User: What surface does this antibody Fv cover on ThiS, the sulfur carrier protein from Nitrospirota?

Target: MQVKINGKAEEISGGTVLDLLRAKKIEPQMVAVEVNDTMLDREHLATTSLNDGDRVEFLFYMGGGR

Starting Fv: VH: QVQLVQSGAEVKKPGASVKVSCKASGYNFARHATHWVRQAPGQGLEWMGRIFVKLDDIKYAPRLQDRVTMTRDTSTSTVYMELSSLRSEDTAVYYCARLRDEDEAYWGQGTTVTVSS VL: DVVMTQSPLSLPVTLGQPASISCKSSQSLQNSYGQNYLNWFQQRPGQSPRRLIYWASTRDSGVPDRFSGSGSGTDFTLKISRVEAEDVGVYYCMQSRQSPLTFGQGTRLEIK

Expert: It covers a hydrophobic stretch from target Leu59 to Met62, the glycine-rich tail that follows, a strand bearing Glu34, and a loop from Lys25 to Glu27. Binder residues are labelled heavy or light, and numbering is sequential along each chain. None of these binders has been made or tested; structures and outcomes alike are predictions.

User: If heavy Arg100Glu + light Gln98His goes in, is the complex more or less stable?

Expert: More stable, by prediction, so this candidate becomes the parent, the design that further mutations build on. Heavy Arg100 lies against target Phe60 and hydrogen-bonds to the Phe58 backbone, whereas glutamate only grazes Phe60 and Met62. Light position 98 stays marginal. The benefit may be indirect, as heavy Arg31 now meets target Leu59 and light Met94 meets target Met62.

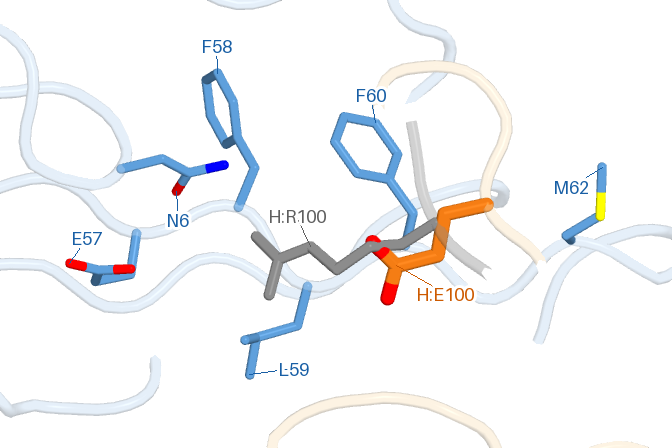
Heavy Arg100Glu, with the old side chain gray, the new one orange, and target residues including Phe58 and Phe60 blue. These views use one predicted model apiece and draw its polar contacts as dashes; the description keeps to bonds found in a majority of the models.

User: Is heavy Phe52Thr + light Tyr33Phe harmful or helpful?

Expert: Very harmful in the prediction, so the parent stays. Heavy Phe52 spans target Leu59 and Tyr61, but the small threonine reaches only Tyr61. Target Met62 also loses heavy Leu99 and light Met94. Light Phe33 keeps its contacts with target Lys25 and Glu27, though the missing hydroxyl could still matter.

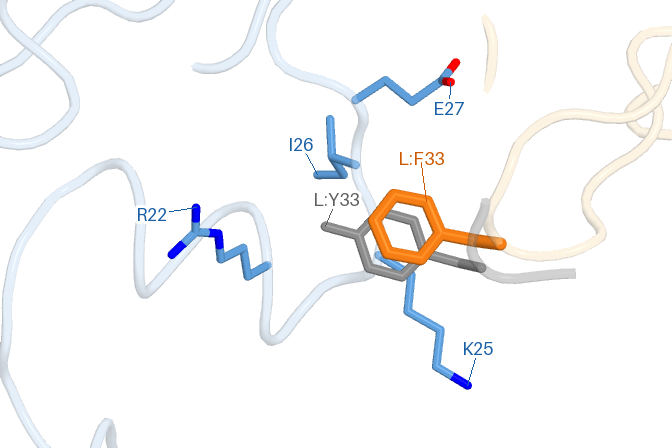
Light Tyr33Phe beside target Lys25, Ile26 and Glu27.

User: Following heavy Ala33Glu + heavy Phe52Leu, how does binding compare with the parent's?

Expert: It is predicted to be better, and both mutations carry forward. Heavy Ala33 hardly reaches target Tyr61, while glutamate rests against it and hydrogen-bonds to the Met62 backbone. Heavy Leu52 still covers target Leu59 and Tyr61, suggesting that this patch needs hydrophobic reach more than a ring. Light Ser32 also gains a hydrogen bond to target Glu27.

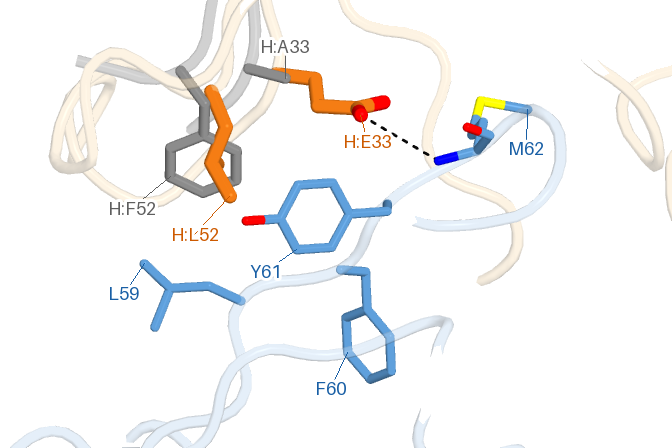
Heavy Ala33Glu + heavy Phe52Leu beside target Leu59, Tyr61 and Met62.

User: Would heavy Arg31Glu + light Leu101Gly make the complex more or less stable?

Expert: Far less stable, as modelled, and no reliable binding position emerges. Heavy Arg31 forms a salt bridge with target Glu34 and touches Glu57, so reversing its charge plausibly brings repulsion. Glycine at light 101 also removes a side chain near target Met62.

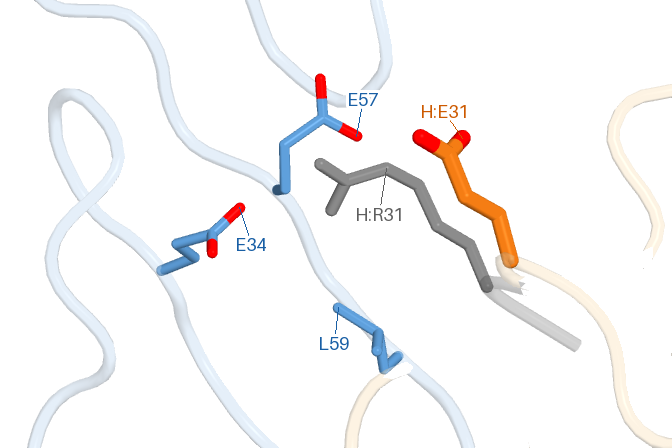
Heavy Arg31Glu, laid onto the parent's pose, near target Glu34, Glu57 and Leu59.

User: Does heavy His32Tyr + light Tyr37Gly harm or help?

Expert: It is predicted to help, making this candidate the parent. Neither new residue holds a steady contact, and light Tyr37 only brushes target Glu27 and Met30 beforehand. The loops may settle differently: heavy Glu100 and Glu102 now lie against target Phe60, and heavy Arg31 leaves target Glu34 for Asn6. Neither mutation can be credited alone.

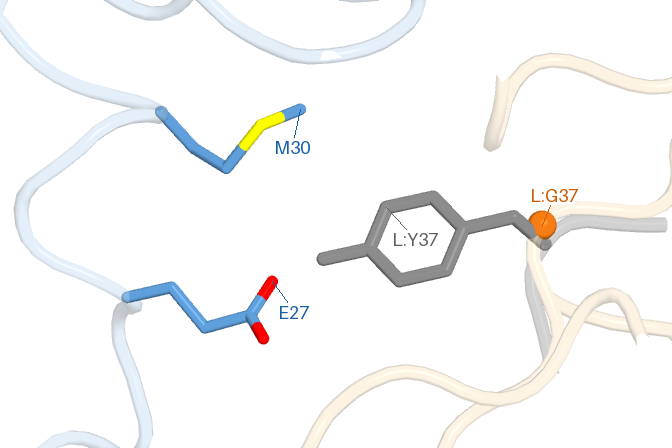
Light Tyr37Gly near target Glu27 and Met30.

User: How does heavy Asp101Ile + light Asn31Ser compare with that parent?

Expert: It is expected to bind worse and is dropped. Heavy Ile101 makes fuller contact with target Met62, but the shorter light Ser31 nearly lets go of target Glu27, and heavy Glu102 leaves target Phe60. Those losses may outweigh the hydrophobic gain.

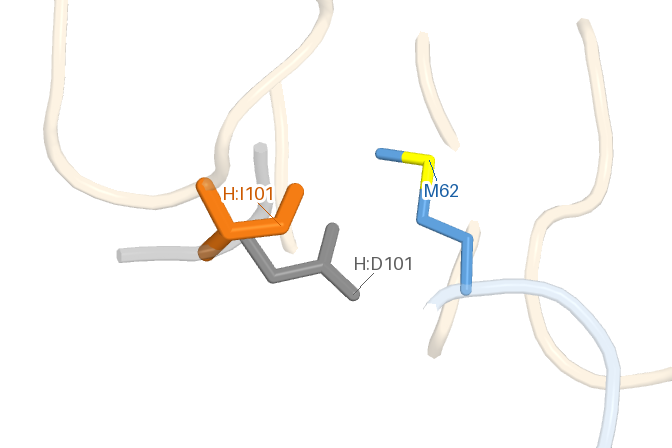
Heavy Asp101Ile beside target Met62.

User: With light Ser96Asp + light Ser99Arg, is the complex more or less stable?

Expert: About equally stable by prediction, so the parent stays. Light 96 keeps its backbone hydrogen bond to target Gly63 and its contact with Met62. Light Arg99 bonds to the backbone of target Gly63 and Gly65, where serine only skims the tail. Heavy Lys59 loses its own bond to target Gly65, so the exchange may be even.

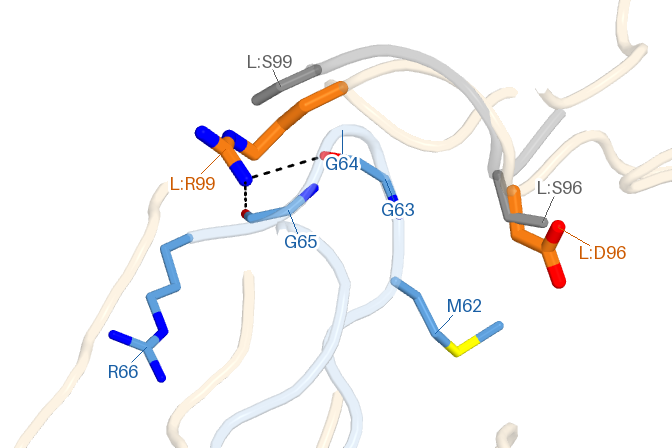
Light Ser96Asp + light Ser99Arg along target Met62 to Arg66.

User: Is heavy Glu33Ala + heavy Glu100Asp harmful or helpful?

Expert: Harmful, as computed. Heavy Ala33 gives up the hydrogen bond to target Met62 and most contact with Tyr61, while heavy Asp100 scarcely reaches target Phe60. Both side chains are shorter, so lost reach is a likely cause.

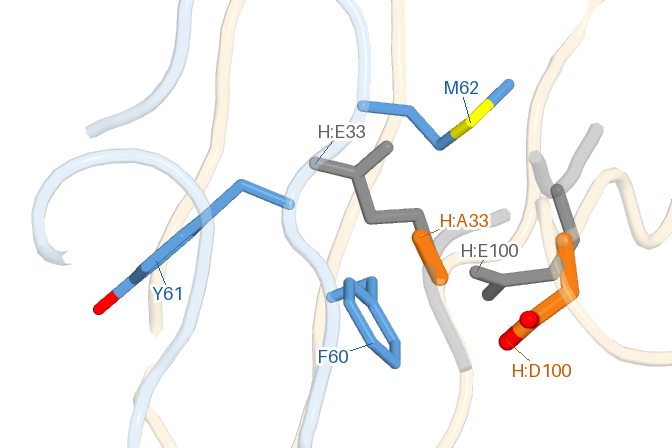
Heavy Glu33Ala + heavy Glu100Asp beside target Phe60, Tyr61 and Met62.

User: Following heavy Glu33Ala + heavy Glu100Arg, how does the candidate compare?

Expert: Predicted binding is far worse than the parent's. Heavy Ala33 again loses the bond to target Met62, though its backbone bonds to Phe60. Heavy Arg100 still contacts target Phe60, but heavy Glu102 no longer does. This candidate differs from the previous one only at heavy 100, so an acid appears to suit that position better than arginine.

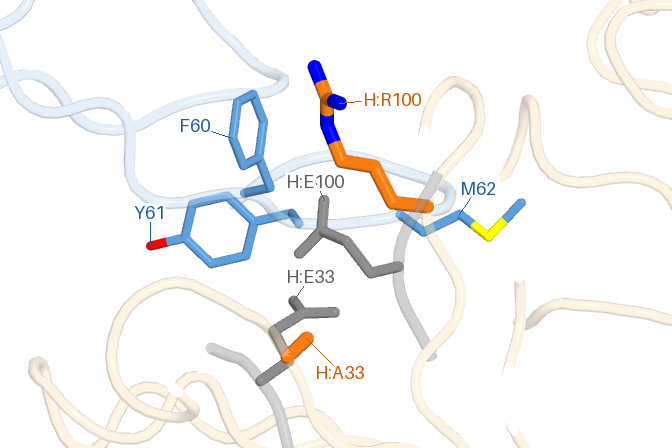
Heavy Glu33Ala + heavy Glu100Arg beside target Phe60, Tyr61 and Met62.

User: If light Tyr33Phe + light Leu101Tyr goes in, does stability rise or fall?

Expert: Computed stability falls sharply. Light Phe33 still lies along target Lys25 to Glu27, and light Tyr101 keeps the contact with target Met62 while adding a hydrogen bond to its backbone. The contacts do not explain the drop.

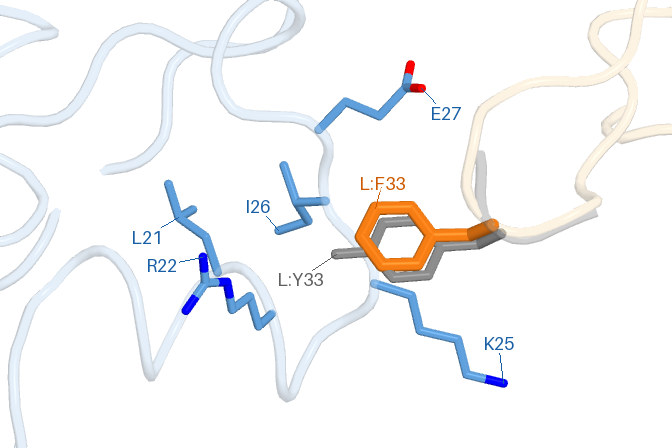
Light Tyr33Phe beside target Lys25, Ile26 and Glu27.

User: Does heavy Arg31Gln + light Tyr33Met help or harm the complex?

Expert: The predicted harm is large, and the candidate cannot be placed with confidence. Glutamine lacks the charge that pairs heavy Arg31 with target Glu57, and methionine lacks the ring that light Tyr33 lays along target Lys25 to Glu27. Either loss could be responsible.

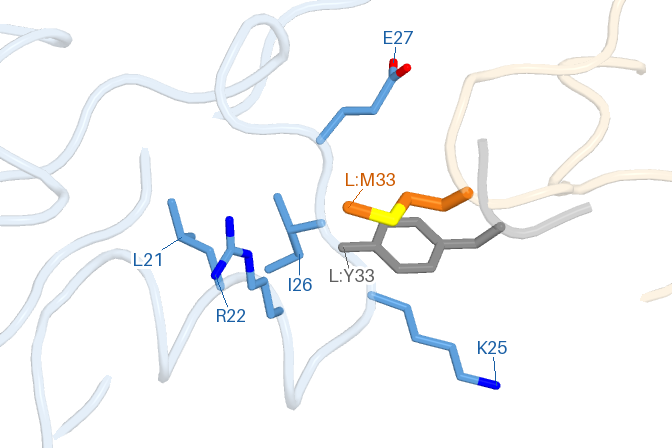
Light Tyr33Met, laid onto the parent's pose, near target Lys25, Ile26 and Glu27.

User: How does heavy Leu55Asp + light Ser96Thr fare against the parent?

Expert: It binds worse in the prediction. Heavy 55 trades a hydrophobic contact with target Met39 for a hydrogen bond to Tyr61 and a salt bridge with Arg66. Heavy Asp57 already serves both of those partners and now loses its bond to target Tyr61, so the two acids may compete. Light Thr96 keeps serine's contacts.

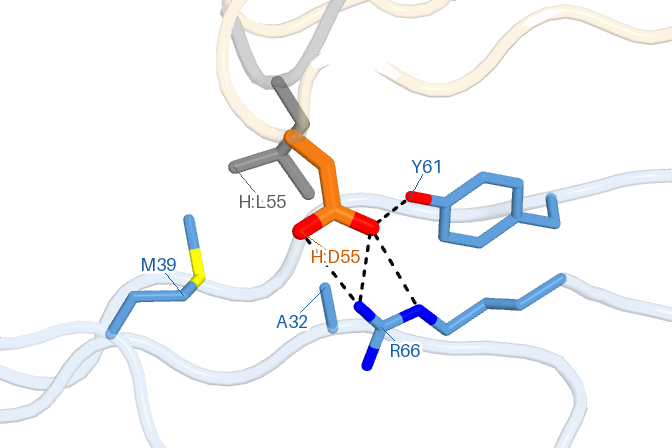
Heavy Leu55Asp among target Met39, Tyr61 and Arg66.

User: Would heavy Arg50Thr + heavy Asp101Lys leave the complex more or less stable?

Expert: Modelled stability is about the same, and the parent stays. Heavy Thr50 loses arginine's contact with target Tyr61. Heavy Lys101, replacing a barely engaged aspartate, reaches target Phe60 and bonds to the Tyr61 backbone. Gain and loss may cancel.

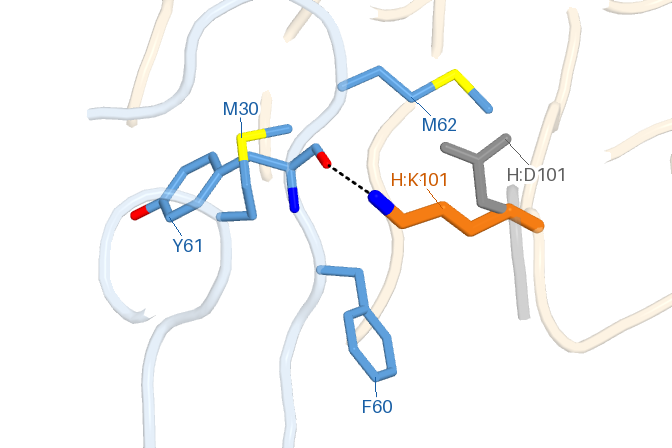
Heavy Asp101Lys near target Phe60, Tyr61 and Met62.

User: Is heavy Glu33Leu + heavy Asp57Phe helpful or harmful?

Expert: Strongly harmful, by prediction. Both new side chains touch target Tyr61, but heavy 33 loses its bond to the target Met62 backbone, and heavy 57 loses its hydrogen bond to target Tyr61 and salt bridge with Arg66. Hydrophobic contact apparently cannot replace this polar network.

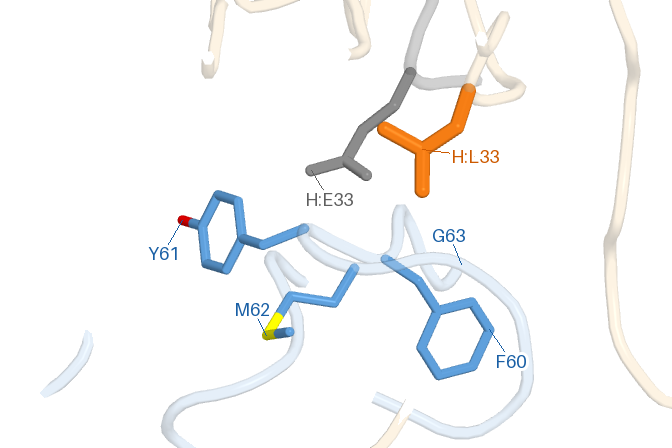
Heavy Glu33Leu beside target Tyr61 and Met62.

User: After heavy Leu52Val + light Tyr33Gln, how does binding compare?

Expert: It is predicted to be far worse, with no dependable arrangement of the complex. Heavy Val52 may be too short to span target Leu59 and Tyr61, and light Gln33 offers no aromatic face to the target's Lys25 loop.

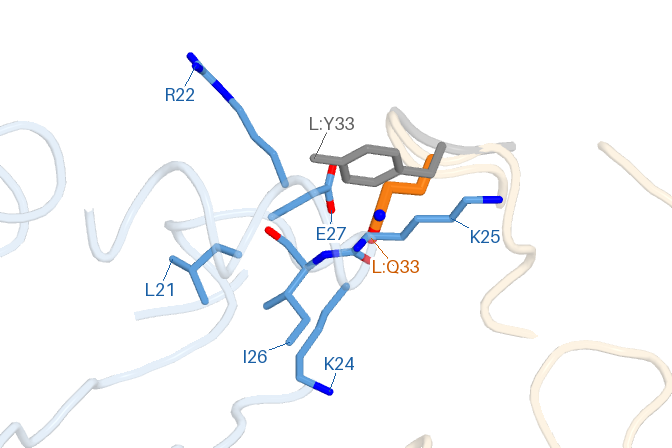
Light Tyr33Gln, laid onto the parent's pose, near target Lys25, Ile26 and Glu27.

User: With light Ser32Leu + light Met94Ile, is the complex more or less stable?

Expert: Much less stable, as computed. Light Leu32 keeps the backbone hydrogen bond to target Glu27 but cannot supply the one from serine's hydroxyl. Light Ile94 loses a faint contact with target Met62, and light Leu101 slips from that residue to target Gly63. Both sites may contribute.

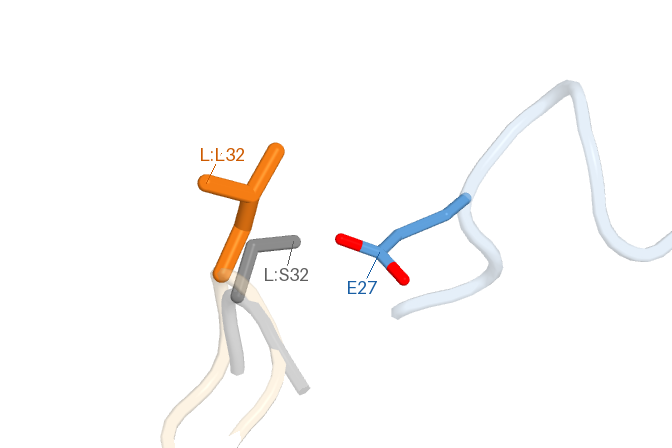
Light Ser32Leu beside target Glu27.

User: Does light Tyr33Leu + light His98Leu harm or help?

Expert: It is expected to harm binding greatly. Light Leu33 touches the same target residues as tyrosine, and light 98 remains at the fringe of target Gly63 and Gly64. The contacts give no clear reason, though a branched side chain may fit less well than a flat ring.

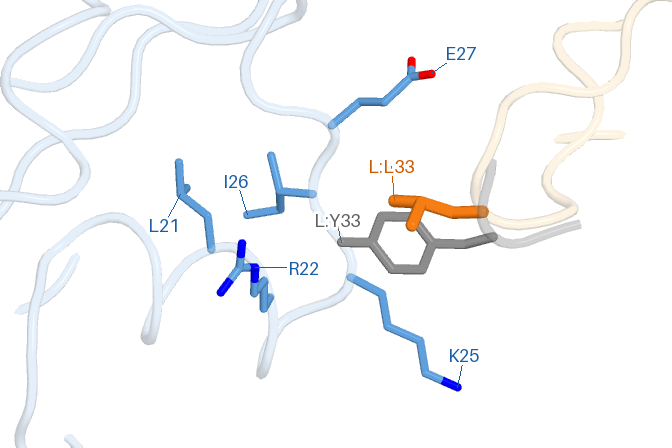
Light Tyr33Leu beside target Lys25, Ile26 and Glu27.

User: Following light Tyr33Asp + light Arg97His, how does the candidate compare with the parent?

Expert: Predicted binding is far worse, and its placement is uncertain. Light Arg97 forms a salt bridge with target Glu27 that a mostly neutral histidine is unlikely to keep. Light Asp33 would also put a negative charge near that glutamate.

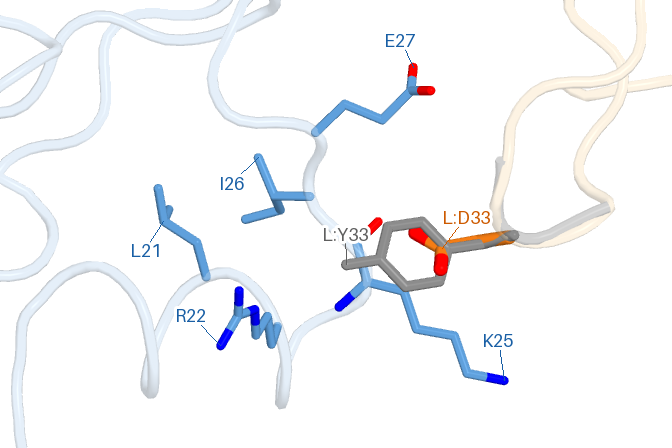
Light Tyr33Asp, laid onto the parent's pose, near target Lys25, Ile26 and Glu27.

User: Which design is best overall?

Expert: The one carrying heavy His32Tyr + Ala33Glu + Phe52Leu + Arg100Glu and light Tyr37Gly + Gln98His. It is predicted to bind far better than the start, with a confidently modelled interface.

Final Fv: VH: QVQLVQSGAEVKKPGASVKVSCKASGYNFARYETHWVRQAPGQGLEWMGRILVKLDDIKYAPRLQDRVTMTRDTSTSTVYMELSSLRSEDTAVYYCARLEDEDEAYWGQGTTVTVSS VL: DVVMTQSPLSLPVTLGQPASISCKSSQSLQNSYGQNGLNWFQQRPGQSPRRLIYWASTRDSGVPDRFSGSGSGTDFTLKISRVEAEDVGVYYCMQSRHSPLTFGQGTRLEIK

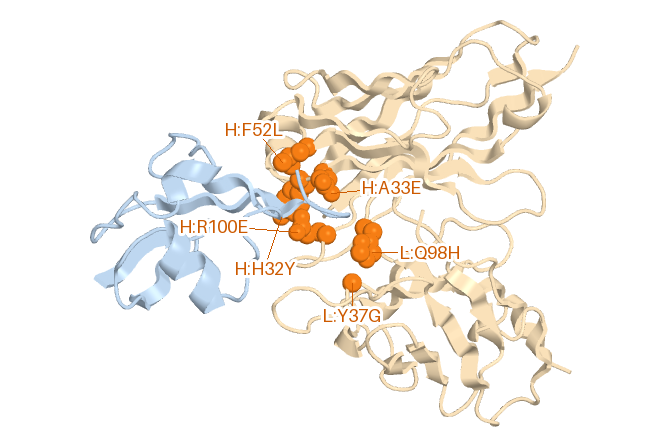
The whole final complex, with the target pale blue, the binder pale orange, and side chains that differ from the start as orange spheres.

User: What does this target want from a binder?

Expert: The mutations come in pairs, so preferences at single positions are inferences. Around target Leu59 to Met62, the predictions favor hydrophobic cover from leucines at heavy 52, heavy 99 and light 101, with heavy Leu55 on target Met39. They also favor polar partners there: heavy Glu33 for the target Met62 backbone, heavy Asp57 for target Tyr61 and Arg66, and heavy Glu100 alongside target Phe60.

The target's acids are best met by positive charge, with heavy Arg31 at Glu57, heavy Lys54 at Glu34 and light Arg97 at Glu27. Its Lys25 to Glu27 loop suits light Asn31, the hydroxyl of light Ser32, and light Tyr33. Every candidate replacing that tyrosine fares far worse, even with phenylalanine, though always alongside another mutation.

The predictions argue against placing acids beside the target's glutamates, shrinking heavy 52 below leucine, returning arginine to heavy 100, or trading hydrogen-bonding side chains for purely hydrophobic ones.